Student: The target is a DinB-like domain-containing protein from Bacteroidota: MEATTTKFQQTIKELTEMLEAFSTEQLNKIPFSNSWTAGQVGDHLLKSYGSWEIFKGWTGFADRPYDENSKLLSELFLNFNIKLIAENSDAIYPSDGYIEKEDLILNIQTISESIISFSSRNDLRVLCLDFEFPTFGYMTRFEWIHFYVVHTQRHIKQLTKISNILNIQK

The starting minibinder is: RRRTGRRAGDSPYLESFWRVLFGILRSNAFYLIEEAGPDSEFADMDVPSASDDDVIDAVRRLLAAR

Predicted structure:
Amino acid sequence: MEATTTKFQQTIKELTEMLEAFSTEQLNKIPFSNSWTAGQVGDHLLKSYGSWEIFKGWTGFADRPYDENSKLLSELFLNFNIKLIAENSDAIYPSDGYIEKEDLILNIQTISESIISFSSRNDLRVLCLDFEFPTFGYMTRFEWIHFYVVHTQRHIKQLTKISNILNIQK
Amino acid sequence: RRRTGRRAGDSPYLESFWRVLFGILRSNAFYLIEEAGPDSEFADMDVPSASDDDVIDAVRRLLAAR
């Protein structure tokens, strides 16, 4: 329980430090053909954290191990041999416009602090019944936080690639 | 029920979020099918055009076989 929340906090720190290393101009620079900018990667992650609102919705007891899907979530999201297929979704597709670095970082910090604060005060072993995850079904709050960790870690690798291409130093 | 729950069908955000998660699963289906090899029952699936239900079924069954 504490371990997954600590991992999330560490992962967000890593993410925001990487984003801070880009200048605002670099954050909005297309690093190579058909790529998101570093700002767009951050904005995509920020929008995806918005799903955490289901933690506060309808819940139920898991009639299974509370972390049953954690290993498979890691296997799916940390497989760096996969080319991600773009989706036609407005909810977490990054904005087209210029991304303000300070606003992006502040918004990521703010939502992650809300998730961490809630998690310290609430049972993470309950299912979130307002959203059925494709393939895995209803997941516990613990498994959702694990998903945020591995999803963020995948995009940190993407940001590292962008950083290397743009020759970012920090 | 202590509060009205937010369901995927009741929230445009959650519906769109499902679509993005599904895109990640479709990407993984392509990898899992290649990993299973040419003798897999899914070897001929055209992953980019496959239906949502077919992709979900393939991912679920390929993961269970690992």

Tutor: Structures and effects alike are computer predictions, with no lab measurement behind them.

Student: What does Arg7Tyr/Tyr13Ile do to the binder?

Tutor: Arg7, in a loop, grazes target Asp130. Tyr13, in the first helix, hydrogen-bonds to the target backbone at Lys47, Ser48 and Ser51. The pair is expected to hurt. Tyr7 meets target Phe131, but Ile13 only brushes Ser51. Losing the tyrosine hydroxyl is a likely cause, though the substitutions aren't separated.

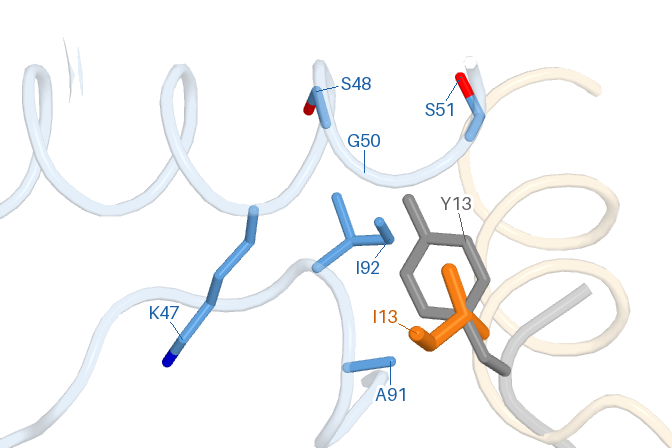
Tyr13Ile near target Lys47, Ser48 and Ser51, with the old side chain gray, the new one orange and target residues blue. Only one of the repeated predictions is pictured each time, with dashes for its possible hydrogen bonds; the discussion ignores those that don't recur across predictions.

Student: What about Val20Phe, where valine rests against target Ile92?

Tutor: That is expected to hurt too. The binder has no reliable placement, so contacts can't say why.

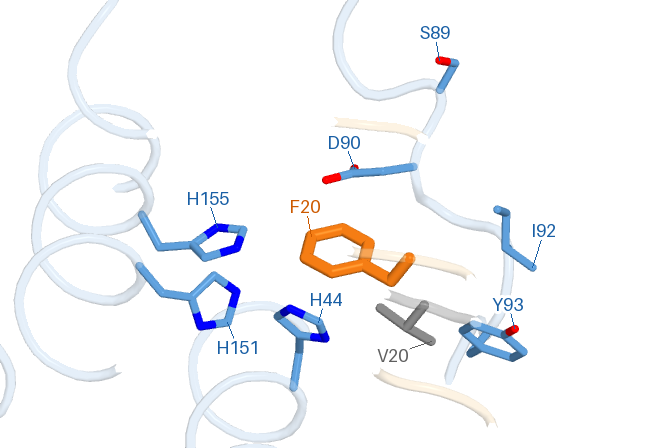
Val20Phe near target His44, Ile92 and His151.

Student: And Arg19Ala/Val20Asp, which also replaces an arginine skimming target Ser89?

Tutor: This mutant is expected to hurt, and its position is uncertain. A carboxylate beside the target's hydrophobic Ile92 may be costly to bury.

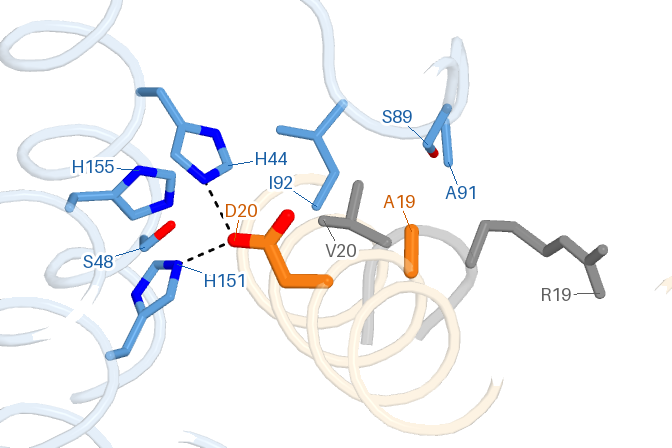
Arg19Ala/Val20Asp near target His44, Ser89 and Ile92.

Student: Binder Ser27 lightly contacts target Ile82 and Ile85. How does Ser27Phe fare?

Tutor: It is expected to hurt badly. No dependable arrangement emerges; perhaps the ring is too large to sit against that target loop.

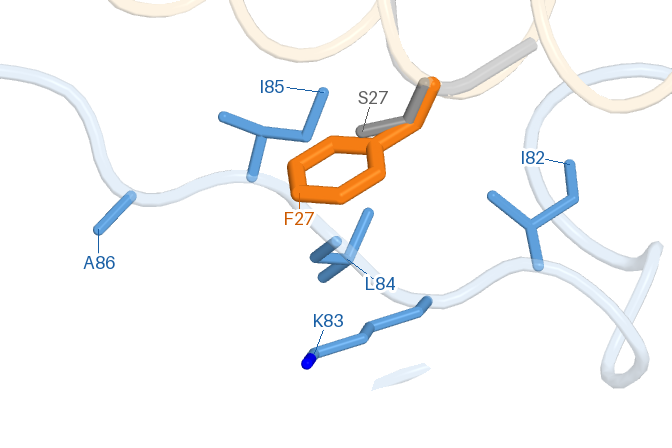
Ser27Phe laid onto the earlier design's pose, beside target Ile82, Leu84 and Ile85.

Student: Binder Leu25 lies against target Pro134 and Thr135. What happens with Leu25Val?

Tutor: It is expected to help, and becomes the running best. Val25 keeps the Pro134 contact, while binder Ile24 gains target Leu76 and Leu84, and binder Arg26 forms a salt bridge with target Glu87. The shorter side chain may let the helix settle closer.

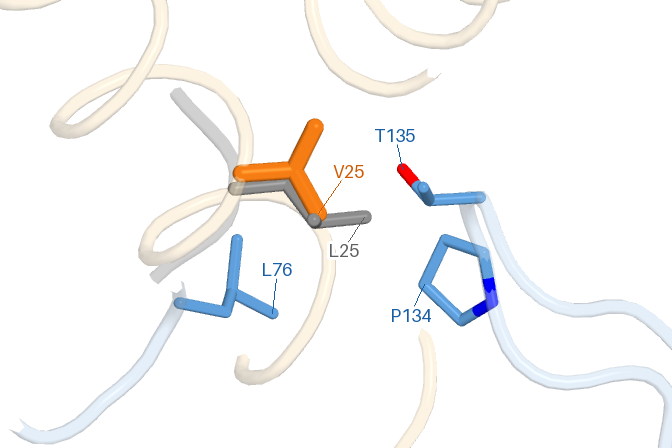
Leu25Val near target Leu76, Pro134 and Thr135.

Student: With Val25 carried forward, Val20 just reaches target His44 and Ile92. What does Val20Phe do here?

Tutor: It is expected to hurt a great deal. The binder shifts, and Phe20 only grazes target His44, Ser89 and His155. Binder Tyr13 loses its bonds to target Ser48 and Ser51, suggesting that fitting the ring here displaces an anchor.

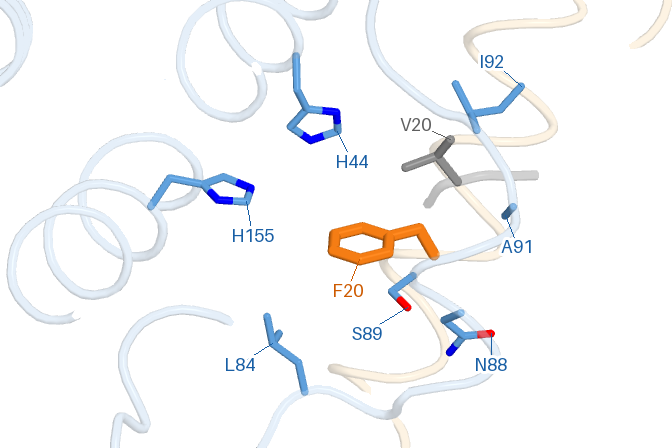
Val20Phe near target His44, Ser89 and His155.

Student: And Arg7Phe, where the arginine currently has no lasting target contact?

Tutor: Little change is expected, so it isn't kept. Phe7 merely brushes target Asp130, probably burying too little to matter.

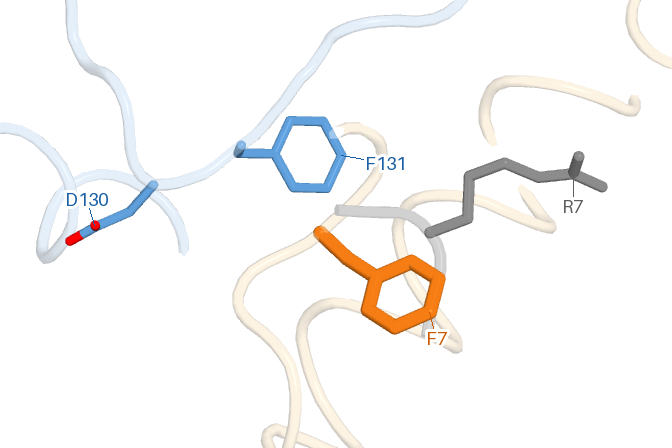
Arg7Phe beside target Asp130 and Phe131.

Student: What about Val25Thr, at the contact with target Pro134?

Tutor: That is expected to hurt severely, leaving the placement unresolved. Threonine has nearly valine's shape but trades a methyl for a hydroxyl, so this spot seems to need nonpolar character as well as compactness.

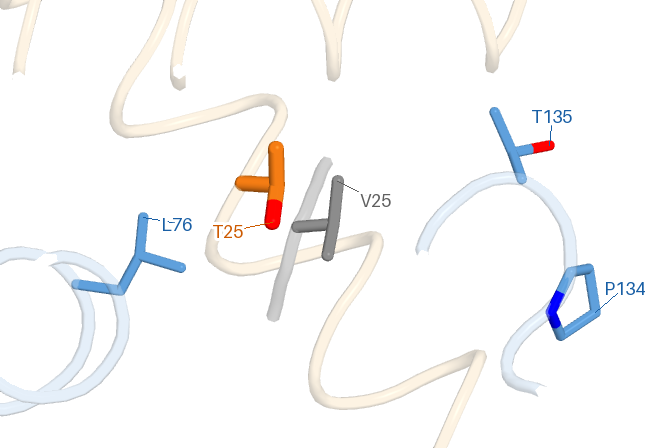
Val25Thr near target Leu76, Pro134 and Thr135.

Student: In the binder's second helix, Arg60 leans on target Thr135. How does Arg60Leu do?

Tutor: It is expected to hurt greatly. Leu60 meets target Leu72 in a shifted pose, and binder Tyr13 loses its backbone hydrogen bonds. New bonds from binder Thr4 to target Lys56 apparently don't compensate. Arginine's long, polar side chain may help hold the alignment.

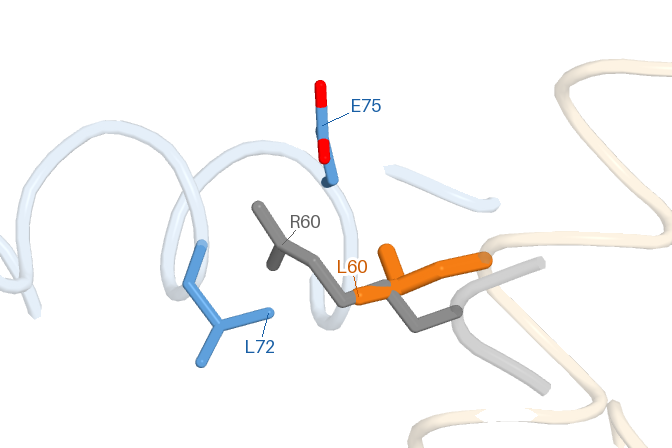
Arg60Leu near target Leu72 and Glu75, with the old binder laid onto the new pose.

Student: Gly5, in the binder's loop, skims target Glu132 and Tyr138. What of Gly5Gln?

Tutor: It is expected to make little difference. Gln5 rests on target Trp58, but a contact from a presumably flexible loop may be worth little. Glycine stays.

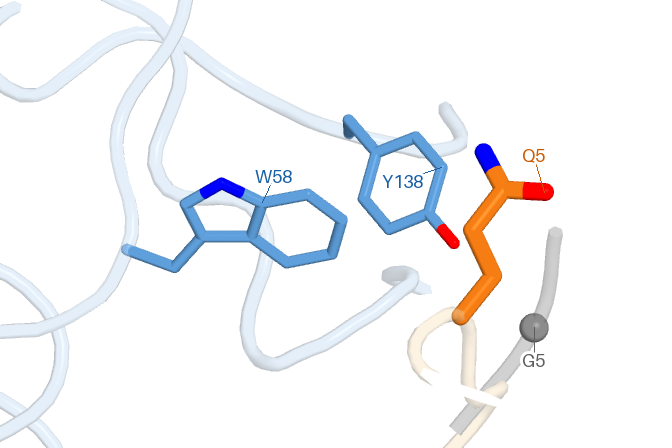
Gly5Gln near target Trp58 and Tyr138, with the old binder laid onto the new pose.

Student: What does Phe17Tyr/Asn28Ser change?

Tutor: Phe17 sits among target Ser48, Ser51, Ile92, Phe131, Trp144 and Phe147, while Asn28 hydrogen-bonds to the backbone of target Leu76. The mutant is expected to hurt badly, and cannot be placed with confidence. A hydroxyl may suit that largely hydrophobic pocket poorly, or serine may be too short for the bond.

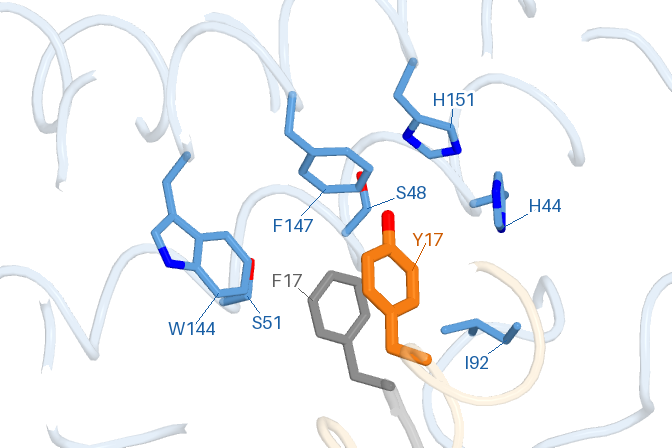
Phe17Tyr among target Ser48, Ile92, Trp144 and Phe147.

Student: And Val20Phe/Phe22Met? Val20 grazes target His44 and Ile92, and Phe22 grazes target Pro134.

Tutor: Together they are expected to help greatly, and both join Val25 in the running best. Phe20 nestles against target His44, Ile92 and His151, and Met22 against Pro134. Since Val20Phe alone hurts in the same background, Met22 makes the difference, perhaps because its flexible chain lets the helix seat the ring. Whether it helps without Phe20 is unknown.

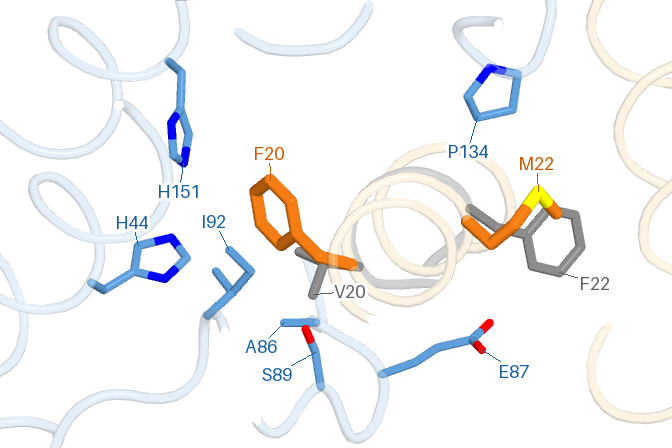
Val20Phe/Phe22Met near target His44, Ile92, Pro134 and His151.

Student: Now binder Arg6 hydrogen-bonds to target Tyr138, and Arg19 pairs with target Glu87. What about Arg6Leu/Arg19Ala?

Tutor: The expected effect is neutral, and neither is kept. Leu6 contacts target Asp130, while Ala19 gives up the salt bridge. That bridge may be dispensable because binder Arg26 also pairs with Glu87.

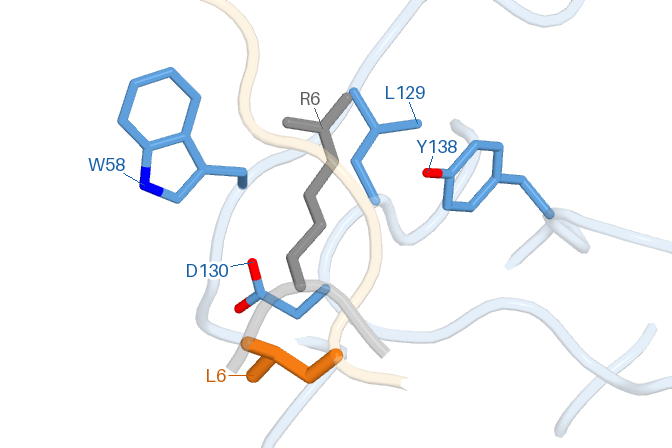
Arg6Leu near target Asp130 and Tyr138.

Student: How does Arg3Lys/Leu21Phe fare?

Tutor: Arg3 brushes target Glu132, and Leu21 fits among target Phe131, Phe133, Pro134 and Phe147. This pair is expected to hurt severely. Lys3 makes no lasting contact, Phe21 loses Phe131, and binder Val25 and Ser27 lose contacts with target Pro134 and Lys83. Crowding by the ring seems likelier than harm from the mild loop substitution, but neither is isolated.

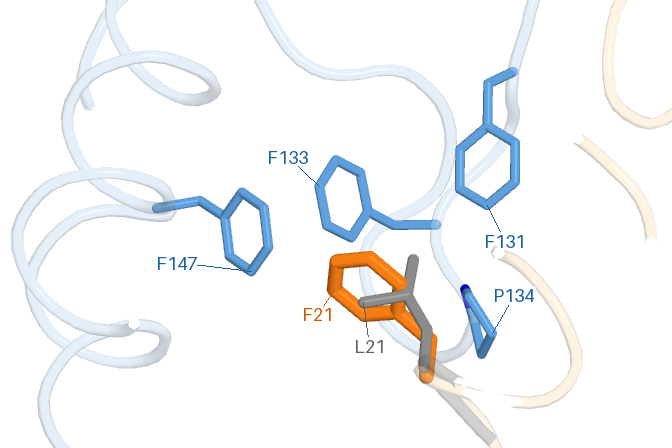
Leu21Phe among target Phe131, Phe133, Pro134 and Phe147.

Student: Arg7 lies against target Asp130 in this running best. What does Arg7Phe do now?

Tutor: No real change is expected. Phe7 meets target Phe131, and the neighboring binder backbone bonds to target Asp130, Glu132 and Tyr138. The contacts don't explain why this brings no gain. Arg7 stays.

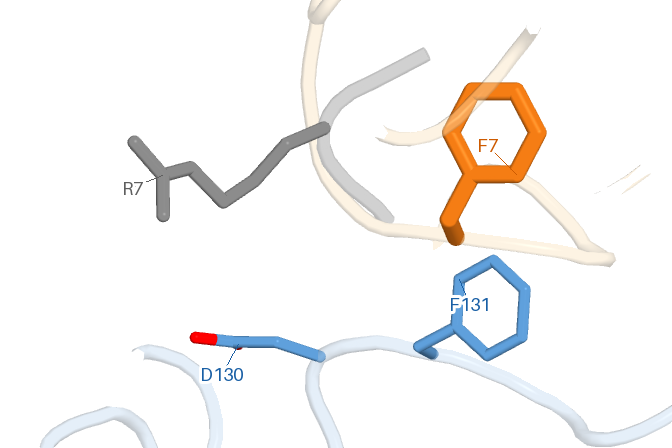
Arg7Phe beside target Asp130 and Phe131, with the old binder laid onto the new pose.

Student: And Trp18Val/Arg26Asn? Trp18 covers target Phe131 and Pro134, and Arg26 pairs with target Glu87.

Tutor: That is expected to hurt a great deal. Val18 keeps both neighbors, but Asn26 lets go of the target, the binder shifts, and its Tyr13 loses the backbone bonds. Lost bulk, lost charge or both could be responsible.

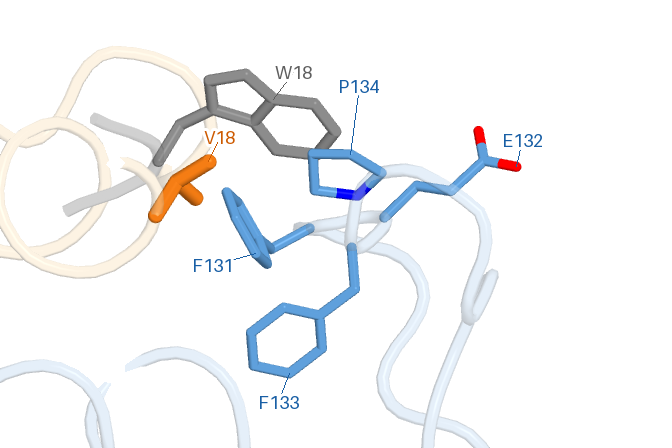
Trp18Val beside target Phe131 and Pro134.

Student: What about Trp18His alone, at those same contacts?

Tutor: It is expected to leave things about level, so Trp18 stays. His18 retains target Phe131 but not Pro134, suggesting that a smaller ring suffices here.

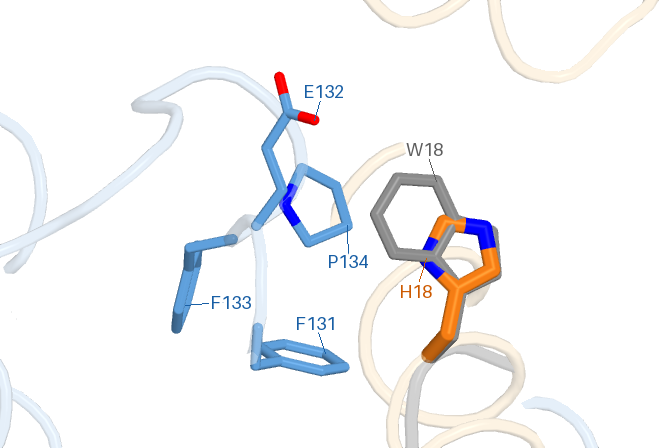
Trp18His beside target Phe131 and Pro134.

Student: How about Leu21Glu, where leucine touches target Phe131, Phe133, Pro134 and Phe147?

Tutor: It is expected to hurt badly. In a shifted pose, Glu21 contacts target Phe77 and hydrogen-bonds to target His151, while binder Tyr13 loses target Gly50 and Ser51. The new bond probably cannot repay putting a charge in an oily patch.

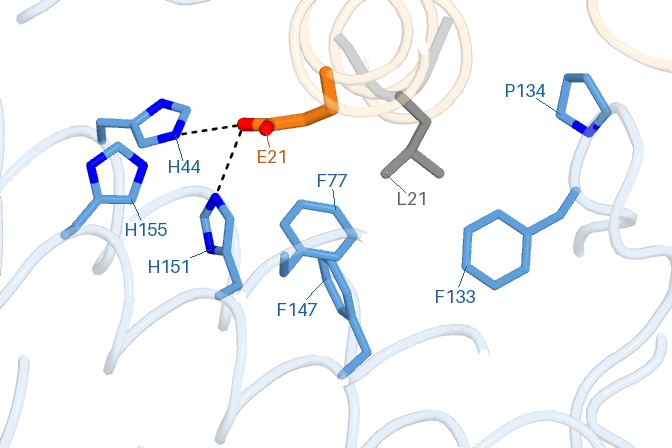
Leu21Glu near target Phe77, Phe133, Phe147 and His151.

Student: And Arg6Pro/Leu14Tyr? Arg6 bonds to target Tyr138, and Leu14 sits against target Ile54 and Phe131.

Tutor: Little change is expected, and neither is carried forward. Pro6 has no steady partner, while Tyr14 keeps both neighbors and adds target Ser51, so there seems to be room for a ring.

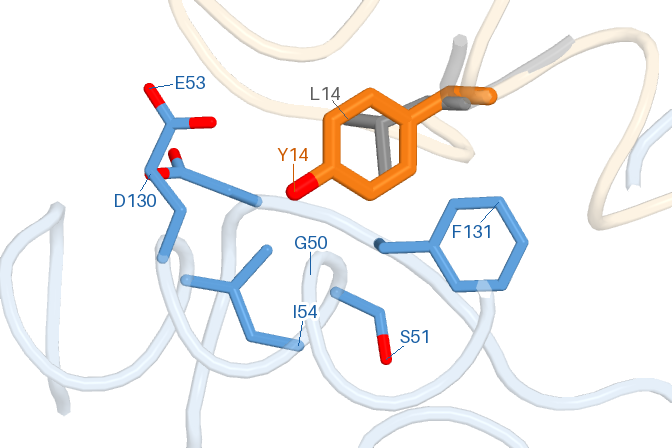
Leu14Tyr near target Ser51, Ile54 and Phe131.

Student: Which design comes out best overall?

Tutor: Val20Phe/Phe22Met/Leu25Val, which is predicted to be far better than the start and has a confidently modelled interface: RRRTGRRAGDSPYLESFWRFLMGIVRSNAFYLIEEAGPDSEFADMDVPSASDDDVIDAVRRLLAAR

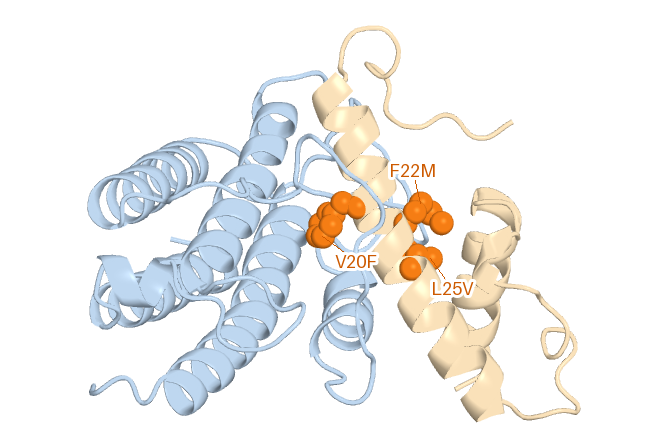
The whole final complex, with the target pale blue, the binder pale orange and the side chains that differ from the start as orange spheres.

Student: So what does this target want from a binder?

Tutor: The predictions favor a helix with a closely fitted hydrophobic face: Phe17 in the pocket by target Trp144 and Phe147, Leu21 beside target Phe133, and compact, nonpolar Val25 on target Pro134. Phe20 suits target His44, Ile92 and His151, but among these mutants only alongside Met22.

Around that face, they favor binder Tyr13, a small Ser27, Asn28 and Arg60 bonding to the target backbone, and Arg26 pairing with target Glu87, though the evidence for positions 13, 26 and 28 comes from double mutants. The binder's early loop and positions 14 and 19 look more tolerant, and 18 accepts histidine.

They argue against added polarity on the hydrophobic face, large rings at 21 or 27, leucine at 60, and substitutions that pull Tyr13 away from the target backbone.